# Fitting a nanobody to the strand and helices of a toxin

A lone histidine sits on a strand near the start of our target, a RelE/ParE family toxin from a type II toxin-antitoxin system of Opitutae. That strand and the neighbouring helices form the site for a 125-residue nanobody.

The target sequence: MQIRHLKEAVADARREYLFWQKQRAGLEKEFAEEFEAAIRAISLSPDGYVRVSKKRELRRFYEKRFHTQIIYEHLPEENLLQIVRVYNARMNPFRFVPEE

The starting nanobody: DVQLVESGGGLVQPGGSLRLSCAASGFTFSDYAMGWFRQAPGKEREFIGAINWSGGFTYYAVSEKGRFTISRDNSKNTLYLQMNSLRPEDTAVYYCAATRYVSGVLNHEDGADYWGQGTLVTVSS

A model of the two together, with the target as the first chain:
């Protein structure tokens, strides 16, 4: 399975990494490990997580330790997993979900 | 004082194999995610793949089609690219890159903190 992080997801992940770094030195490494484990879990079961859009194949993975929500899209004809957004669960979800 | 130095490039026949190395110095290698890029003559630099700080997770570009393997040895501060079944279209300058953030940010070259100077790979038919 091929994985692509969209430009917005790249910026989101960088923001979350820096946020955890500011909370405690070393916590950013733990965040990165959990984030990458989450991507692996999604890639193993791309259709196994909850859909969050009626008009697109957008799904959400919830990483419970850091409360990270990963919005992704599985494009099976392209064998592609596309990471669309990354945000903390306490953030306003309408701010980060693409409008349809 | 940060350096990434690629080596192992050269001339190879189609169908051949080549292993590139990227030696790192001037930073704590095991704190960084690493990636490989290439740039063919007259083209934009393209992402090949990335590996997280521990080597436990790798990403590959859709276009590489399973011929390339990324690995790292944190005890030697070295990143590797194993290239198999080489084709003339693989001719390019190959670059390594490093980022302190998550490995996914290397999917775009703007995510890299450090770049190597490149090593030339020529696949001659």
């Amino acid at each position: 399975m091929q994985i692509r992080h969209l430009k917005e997801a790249v910026a989101d992940a960088r923001r979350e990494y820096l946020f955890w770094q500011k909370q405690r030195a070393g916590l950013e490494k733990e965040f990165a490990e959990e984030f990458e484990a989450a991507i692996r879990a999604i890639s193993l079961s791309p259709d196994g997580y909850v859909r969050v859009s009626k008009k697109r194949e957008l799904r959400r993975f919830y990483e419970k330790r850091f409360h990270t929500q990963i919005i992704y899209e599985h494009l099976p004809e392209e064998n592609l997993l596309q990471i669309v957004r990354v945000y903390n669960a306490r953030m306003n979800p309408f701010r980060f979900v693409p409008e349809e | 004082d940060v350096q990434l130095v690629e080596s192992g490039g050269g001339l190879v026949q189609p169908g051949g194999s080549l292993r590139l190395s990227c030696a790192a110095s001037g930073f704590t290698f095991s704190d960084y995610a690493m990636g490989w890029f290439r740039q063919a003559p007259g083209k934009e630099r393209e992402f090949i793949g990335a590996i997280n700080w521990s080597g436990g997770f790798t990403y590959y570009a859709v276009s590489e089609k399973g011929r390339f393997t990324i690995s790292r040895d944190n005890s030697k501060n070295t990143l590797y690219l194993q290239m198999n079944s080489l084709r003339p279209e693989d001719t390019a300058v190959y670059y390594c890159a490093a980022t302190r953030y998550v490995s996914g940010v290397l999917n775009h070259e703007d995510g890299a903190d450090y770049w190597g100077q490149g090593t030339l790979v020529t696949v001659s038919s």

Every structure here is modelled, and every effect on binding is a prediction rather than a measurement. In each round, a script edits the best nanobody so far, called the reference. Numbering is sequential along each chain and follows no antibody scheme.

## CDR2 and CDR3 across the site

Binder Asn52 rests against target Glu36, and binder His108 against target Lys7 and Val10. Is the interaction likely to be reinforced by changing asparagine 52 to tyrosine and histidine 108 to tryptophan? No, it is likely undermined. The variant has no reliable placement on the target, so crowding by the larger rings is only a guess.

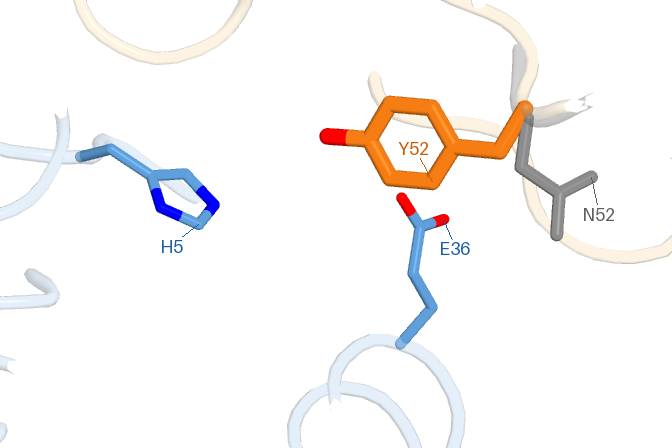
Asparagine 52 to tyrosine, overlaid on the earlier pose, with the old side chain gray, the new one orange, and target His5 and Glu36 blue. In every panel, a dashed line is a polar contact in that particular model; only those that persist from model to model count as bonds in the text.

Binder Asn107 hydrogen-bonds to the backbone of target His5. Is it true that changing asparagine 107 to glutamine weakens binding? No, predicted binding is stronger, and this becomes the reference. Gln107 bonds to the target backbone at both Ile3 and His5, probably because an extra methylene lets its amide reach further along the strand.

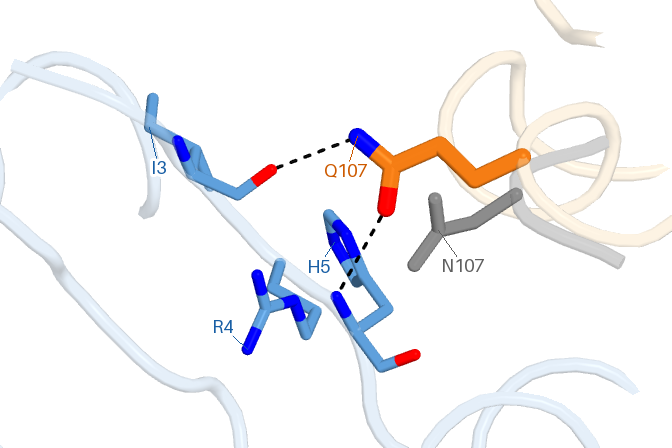
Asparagine 107 to glutamine, beside target Ile3, Arg4 and His5.

Binder Tyr101 lies against target Arg14, Tyr17 and Leu18, while binder His108 touches target Lys7 and Val10 and now bonds to the His5 backbone. Does changing tyrosine 101 to methionine and histidine 108 to valine compromise binding? Yes, it is predicted to. Met101 keeps the same partners, but Val108 retains only Val10. Valine's side chain cannot hydrogen-bond, which may contribute, though either edit could be responsible.

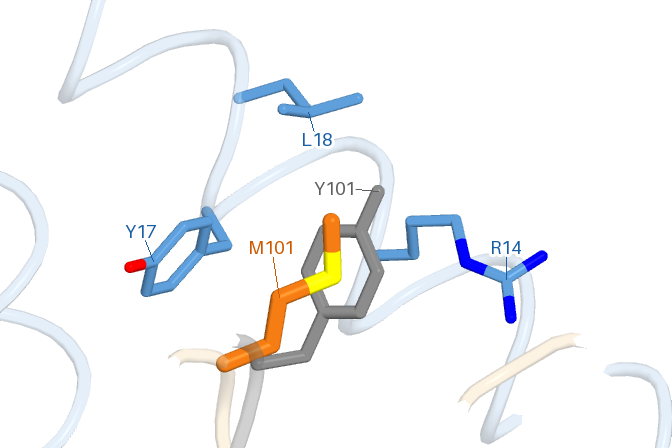
Tyrosine 101 to methionine, beside target Arg14, Tyr17 and Leu18.

Binder Val102 meets target Ala32 and Phe35, and binder Gln107 holds the strand's backbone. Is affinity likely to rise or fall on changing valine 102 to tyrosine and glutamine 107 to tyrosine? It is likely to rise greatly, and both edits carry forward. Tyr102 spans target Ala13 and Phe35, while Tyr107 lies against target Arg4 and His5. Broad rings plausibly suit these flat aromatic and guanidinium groups, but this round cannot divide the credit.

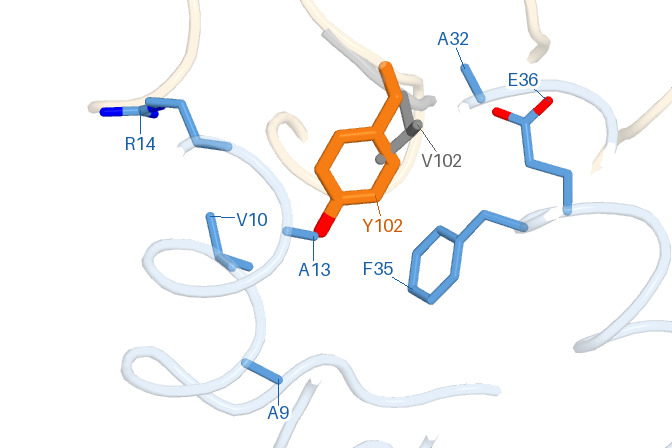
Valine 102 to tyrosine, among target residues including Ala13, Ala32 and Phe35.

## Around the strand histidine

Binder Tyr59 covers target Ile3 and His5, and the backbone of binder Arg100 bonds to target Tyr17. What is the effect of changing tyrosine 59 to lysine and arginine 100 to lysine? It is strongly unfavourable for predicted binding. No dependable pose emerges, so there are no contacts to explain why.

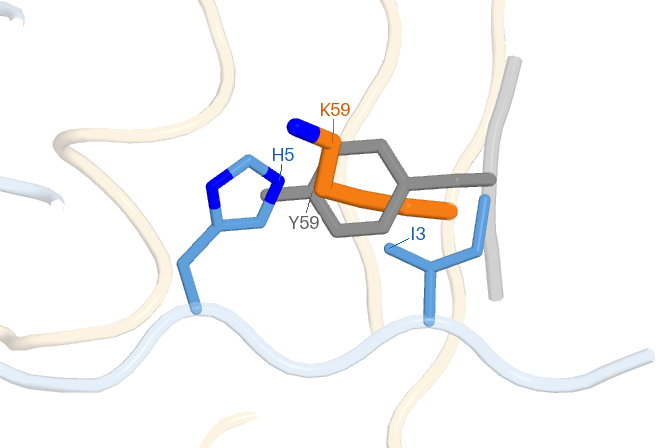
Tyrosine 59 to lysine, beside target Ile3 and His5.

Binder Gly104 grazes target His5 and Val10, and binder Tyr107 leans on target Arg4 and His5. If only improvements are worth keeping, does changing glycine 104 to valine and tyrosine 107 to serine qualify? It doesn't; computed binding drops sharply. Val104 gains contact with His5, but Ser107 only brushes His5 and Val10. Losing the ring may cost more than the valine supplies.

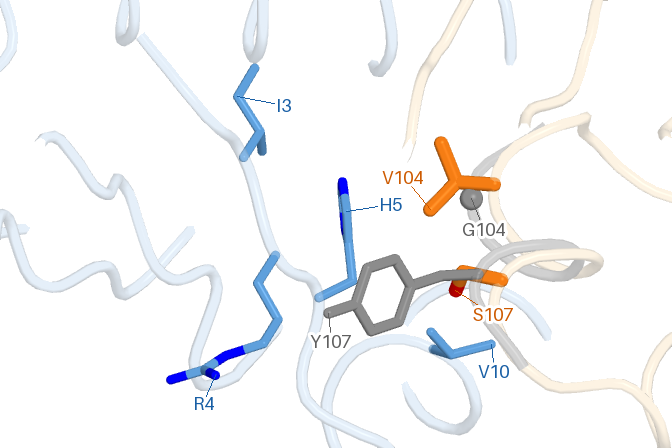
Tyrosine 107 to serine and glycine 104 to valine, with target Ile3, Arg4, His5 and Val10.

Binder Ser54 has no consistent partner, whereas binder Tyr59 has target Ile3 and His5. Are serine 54 to threonine and tyrosine 59 to histidine likely to strengthen the interaction? No, they likely weaken it greatly. Thr54 still finds no partner, His59 scarcely reaches His5, and binder Asn52 loses its packing against target Glu36. Poorer coverage of the strand by the smaller ring is a plausible cause.

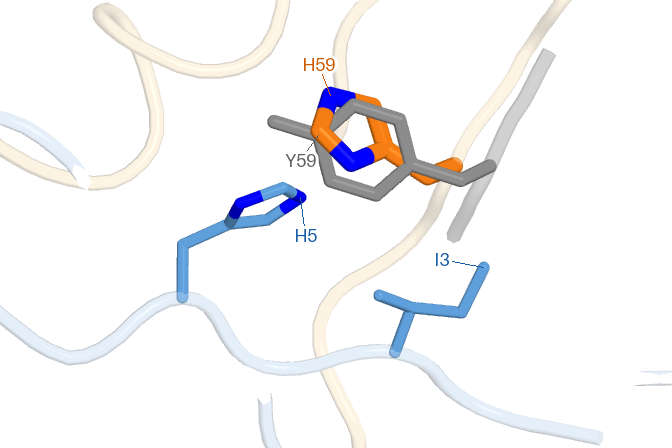
Tyrosine 59 to histidine, beside target Ile3 and His5.

## Along the helices

Binder Gly56 bonds through its backbone to target Arg40, and binder Val105 sits against target Val10. Would a colleague be justified in expecting poorer binding from glycine 56 to serine and valine 105 to serine? No, modelled binding improves, and both edits join the reference. Ser56 keeps the backbone bond, while Ser105 only skims target Val10 and Arg14. These contacts do not explain the gain.

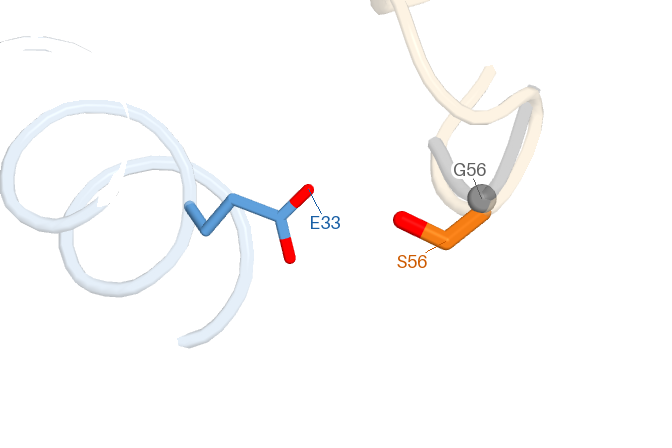
Glycine 56 to serine, shown with target Glu33.

Binder Trp53 both presses against and hydrogen-bonds to target Glu33, and binder Ser105 lightly meets target Val10 and Arg14. Do tryptophan 53 to lysine and serine 105 to tryptophan compromise binding? Yes, severely, in the prediction. Lys53 forms a salt bridge with Glu33 but approaches the like charge of target Lys29. Trp105 reaches target Ala13, Arg14, Tyr17 and Phe35, yet binder Ser56 loses its bond to target Arg40. Repulsion or added bulk may be disturbing the wider fit.

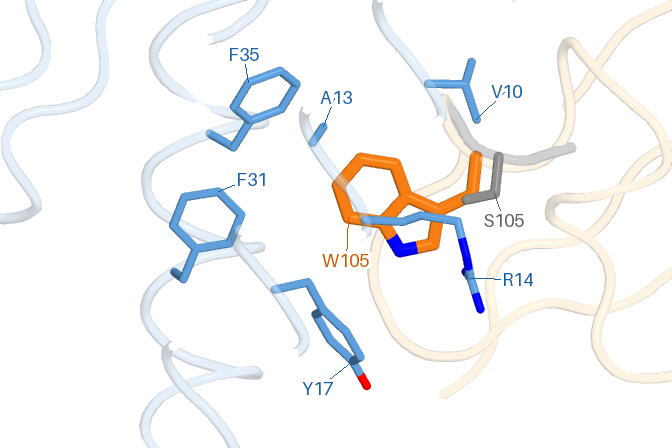
Serine 105 to tryptophan, among target residues including Ala13, Arg14, Tyr17 and Phe35.

The backbone of binder Ser56 holds target Arg40, with binder Ser105 just reaching target Val10 and Arg14. Should we expect a gain or loss of affinity from serine 56 to isoleucine and serine 105 to arginine? A large loss is expected. The pose is too uncertain to interpret, although a long, positive side chain near Arg14 could bring both crowding and repulsion.

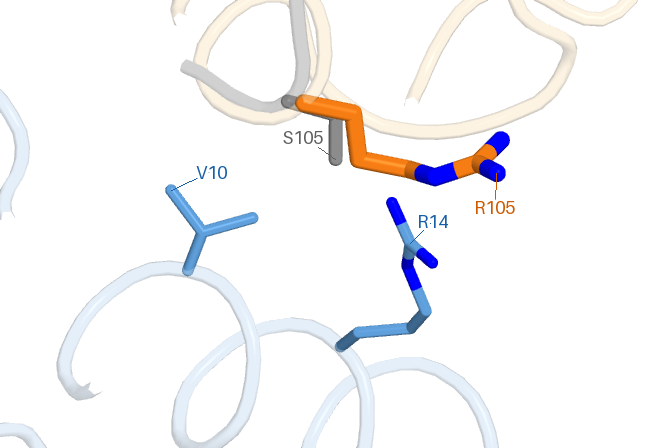
Serine 105 to arginine, overlaid on the earlier pose beside target Val10 and Arg14.

Binder Trp53 offers target Glu33 a broad surface and a hydrogen bond. How does changing tryptophan 53 to aspartate, alone, affect binding? Very unfavourably, by the prediction. Asp53 makes a salt bridge with target Lys29 but gives up the Glu33 contacts. A charge pair seems a poor substitute for the indole, particularly where the target presents both charges side by side.

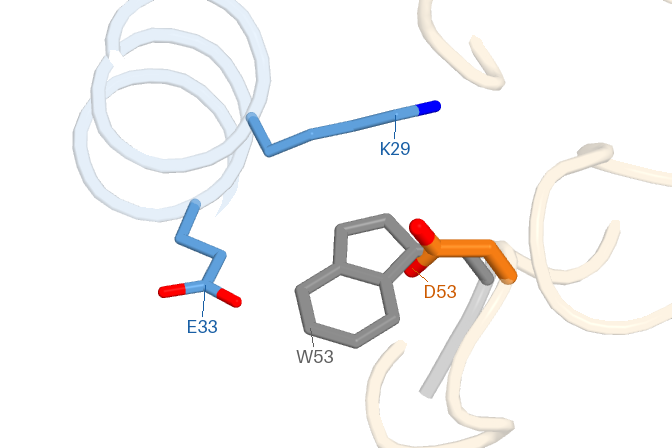
Tryptophan 53 to aspartate, beside target Lys29 and Glu33.

## Where CDR3 meets the strand

Binder Ser56 has its backbone bond to target Arg40, and binder Tyr107 covers target Arg4 and His5. On a budget reserved for better binders, do serine 56 to threonine and tyrosine 107 to glycine qualify? They don't; predicted binding falls steeply. Thr56 preserves the bond, while Gly107 makes no lasting contact. Binder Tyr102 picks up target His5, but apparently cannot make up for the missing ring.

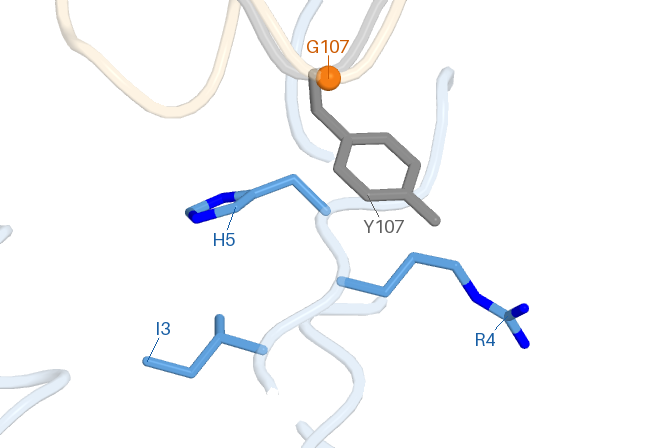
Tyrosine 107 to glycine, beside target Ile3, Arg4 and His5.

Is the interaction likely to be reinforced by changing only tyrosine 107 to glutamate, at that same contact with target Arg4 and His5? No, it is likely undermined. Glu107 still touches both and adds a hydrogen bond to the His5 backbone. Its polar end may recover part of what the ring provides, but no salt bridge with Arg4 appears.

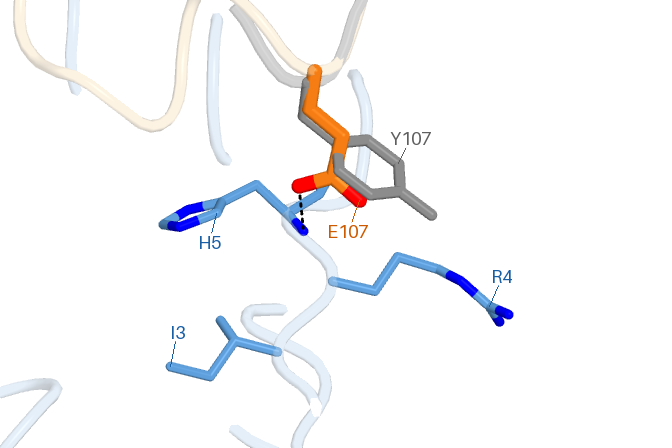
Tyrosine 107 to glutamate, beside target Ile3, Arg4 and His5.

Is it true that binding suffers on changing tyrosine 107 to leucine, again opposite target Arg4 and His5? Yes, modelled binding is far poorer. Leu107 keeps His5 but loses Arg4. Hydrophobicity alone appears insufficient: leucine has neither tyrosine's flat face nor the hydrogen-bonding tip of glutamine or glutamate.

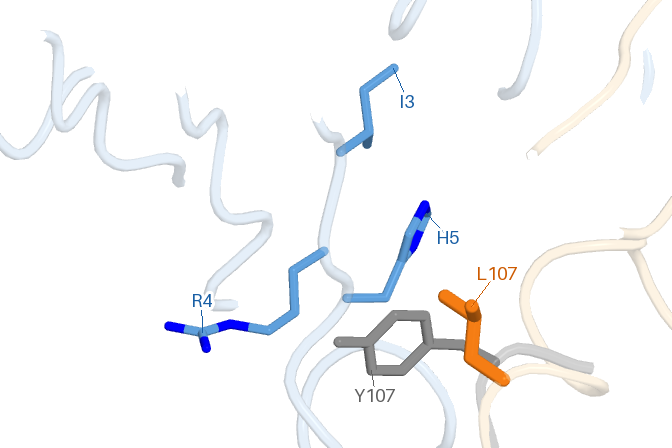
Tyrosine 107 to leucine, beside target Ile3, Arg4 and His5.

## Between the glutamates and the strand

Binder Ser103 bonds to target Glu36 through both backbone and side chain, and binder Gly104 brushes target His5 and Val10. Do serine 103 to methionine and glycine 104 to phenylalanine compromise binding? Yes, the predicted damage is large. Met103 touches Glu36 without those bonds. Phe104 reaches target His5 and Ile39, while binder Phe57 loses Ile39 and CDR2 loses hydrogen bonds to target Glu33 and Arg40. The bulkier pair may push that loop aside.

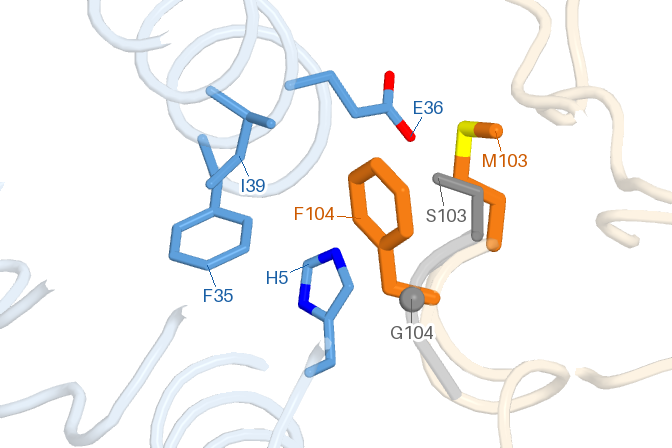
Glycine 104 to phenylalanine and serine 103 to methionine, with target His5, Phe35, Glu36 and Ile39.

Binder Trp53 rests on target Glu33, and binder Tyr107 on target Arg4 and His5. Is affinity likely to rise or fall with tryptophan 53 to aspartate and tyrosine 107 to asparagine? It is likely to fall a long way. The nanobody shifts position: Asp53 has no stable partner, Asn107 bonds to the target's Ser53, and binder Asp110 loses its salt bridge with target Lys7. Removing both rings probably leaves too little to hold the original pose.

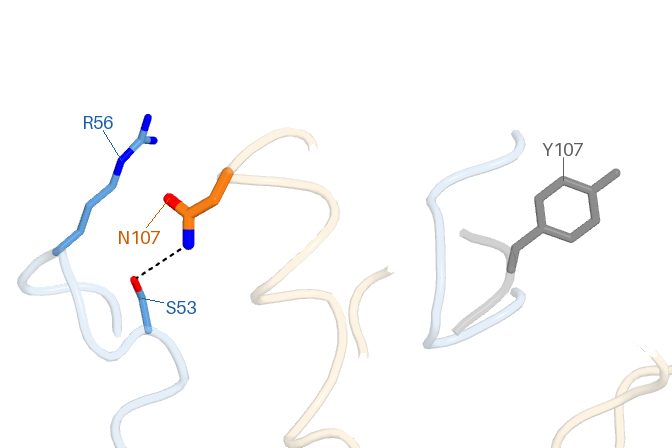
Tyrosine 107 to asparagine, with the old binder overlaid on the new pose near target Ser53 and Arg56.

## The whole interface

The best design carries glycine 56 to serine, valine 102 to tyrosine, valine 105 to serine and asparagine 107 to tyrosine, the latter by way of glutamine. It is predicted to bind far better than the start, and its interface is modelled with confidence.

Its sequence: DVQLVESGGGLVQPGGSLRLSCAASGFTFSDYAMGWFRQAPGKEREFIGAINWSGSFTYYAVSEKGRFTISRDNSKNTLYLQMNSLRPEDTAVYYCAATRYYSGSLYHEDGADYWGQGTLVTVSS

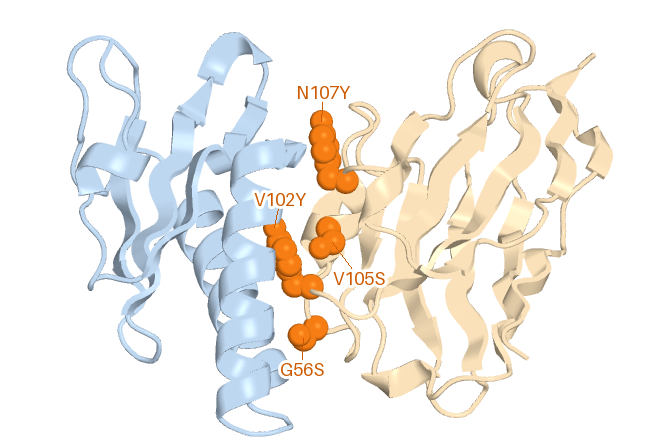
The final complex, with the target pale blue, the binder pale orange and side chains that differ from the start as orange spheres.

The predictions favour aromatic side chains spread across this site. The clearest cases, supported by single edits, are binder Tyr107 against target Arg4 and His5, and binder Trp53 against target Glu33. Paired edits also suggest keeping binder Tyr59 over target Ile3 and His5, Tyr101 against target Arg14, Tyr17 and Leu18, and Tyr102 between target Ala13 and Phe35.

Among those rings, they favour compact binder residues: Asn52 and Ser103 to hydrogen-bond with target Glu36, Ser56 with its backbone on target Arg40, and Gly104 and Ser105 where room may be limited. These preferences all rest on paired edits.

They argue against a charge at binder position 53, losing the ring at 59 or 107, and adding bulk at 103 to 105. On this target, a new contact or salt bridge is no assurance of better predicted binding when it comes at the expense of existing packing and hydrogen bonds.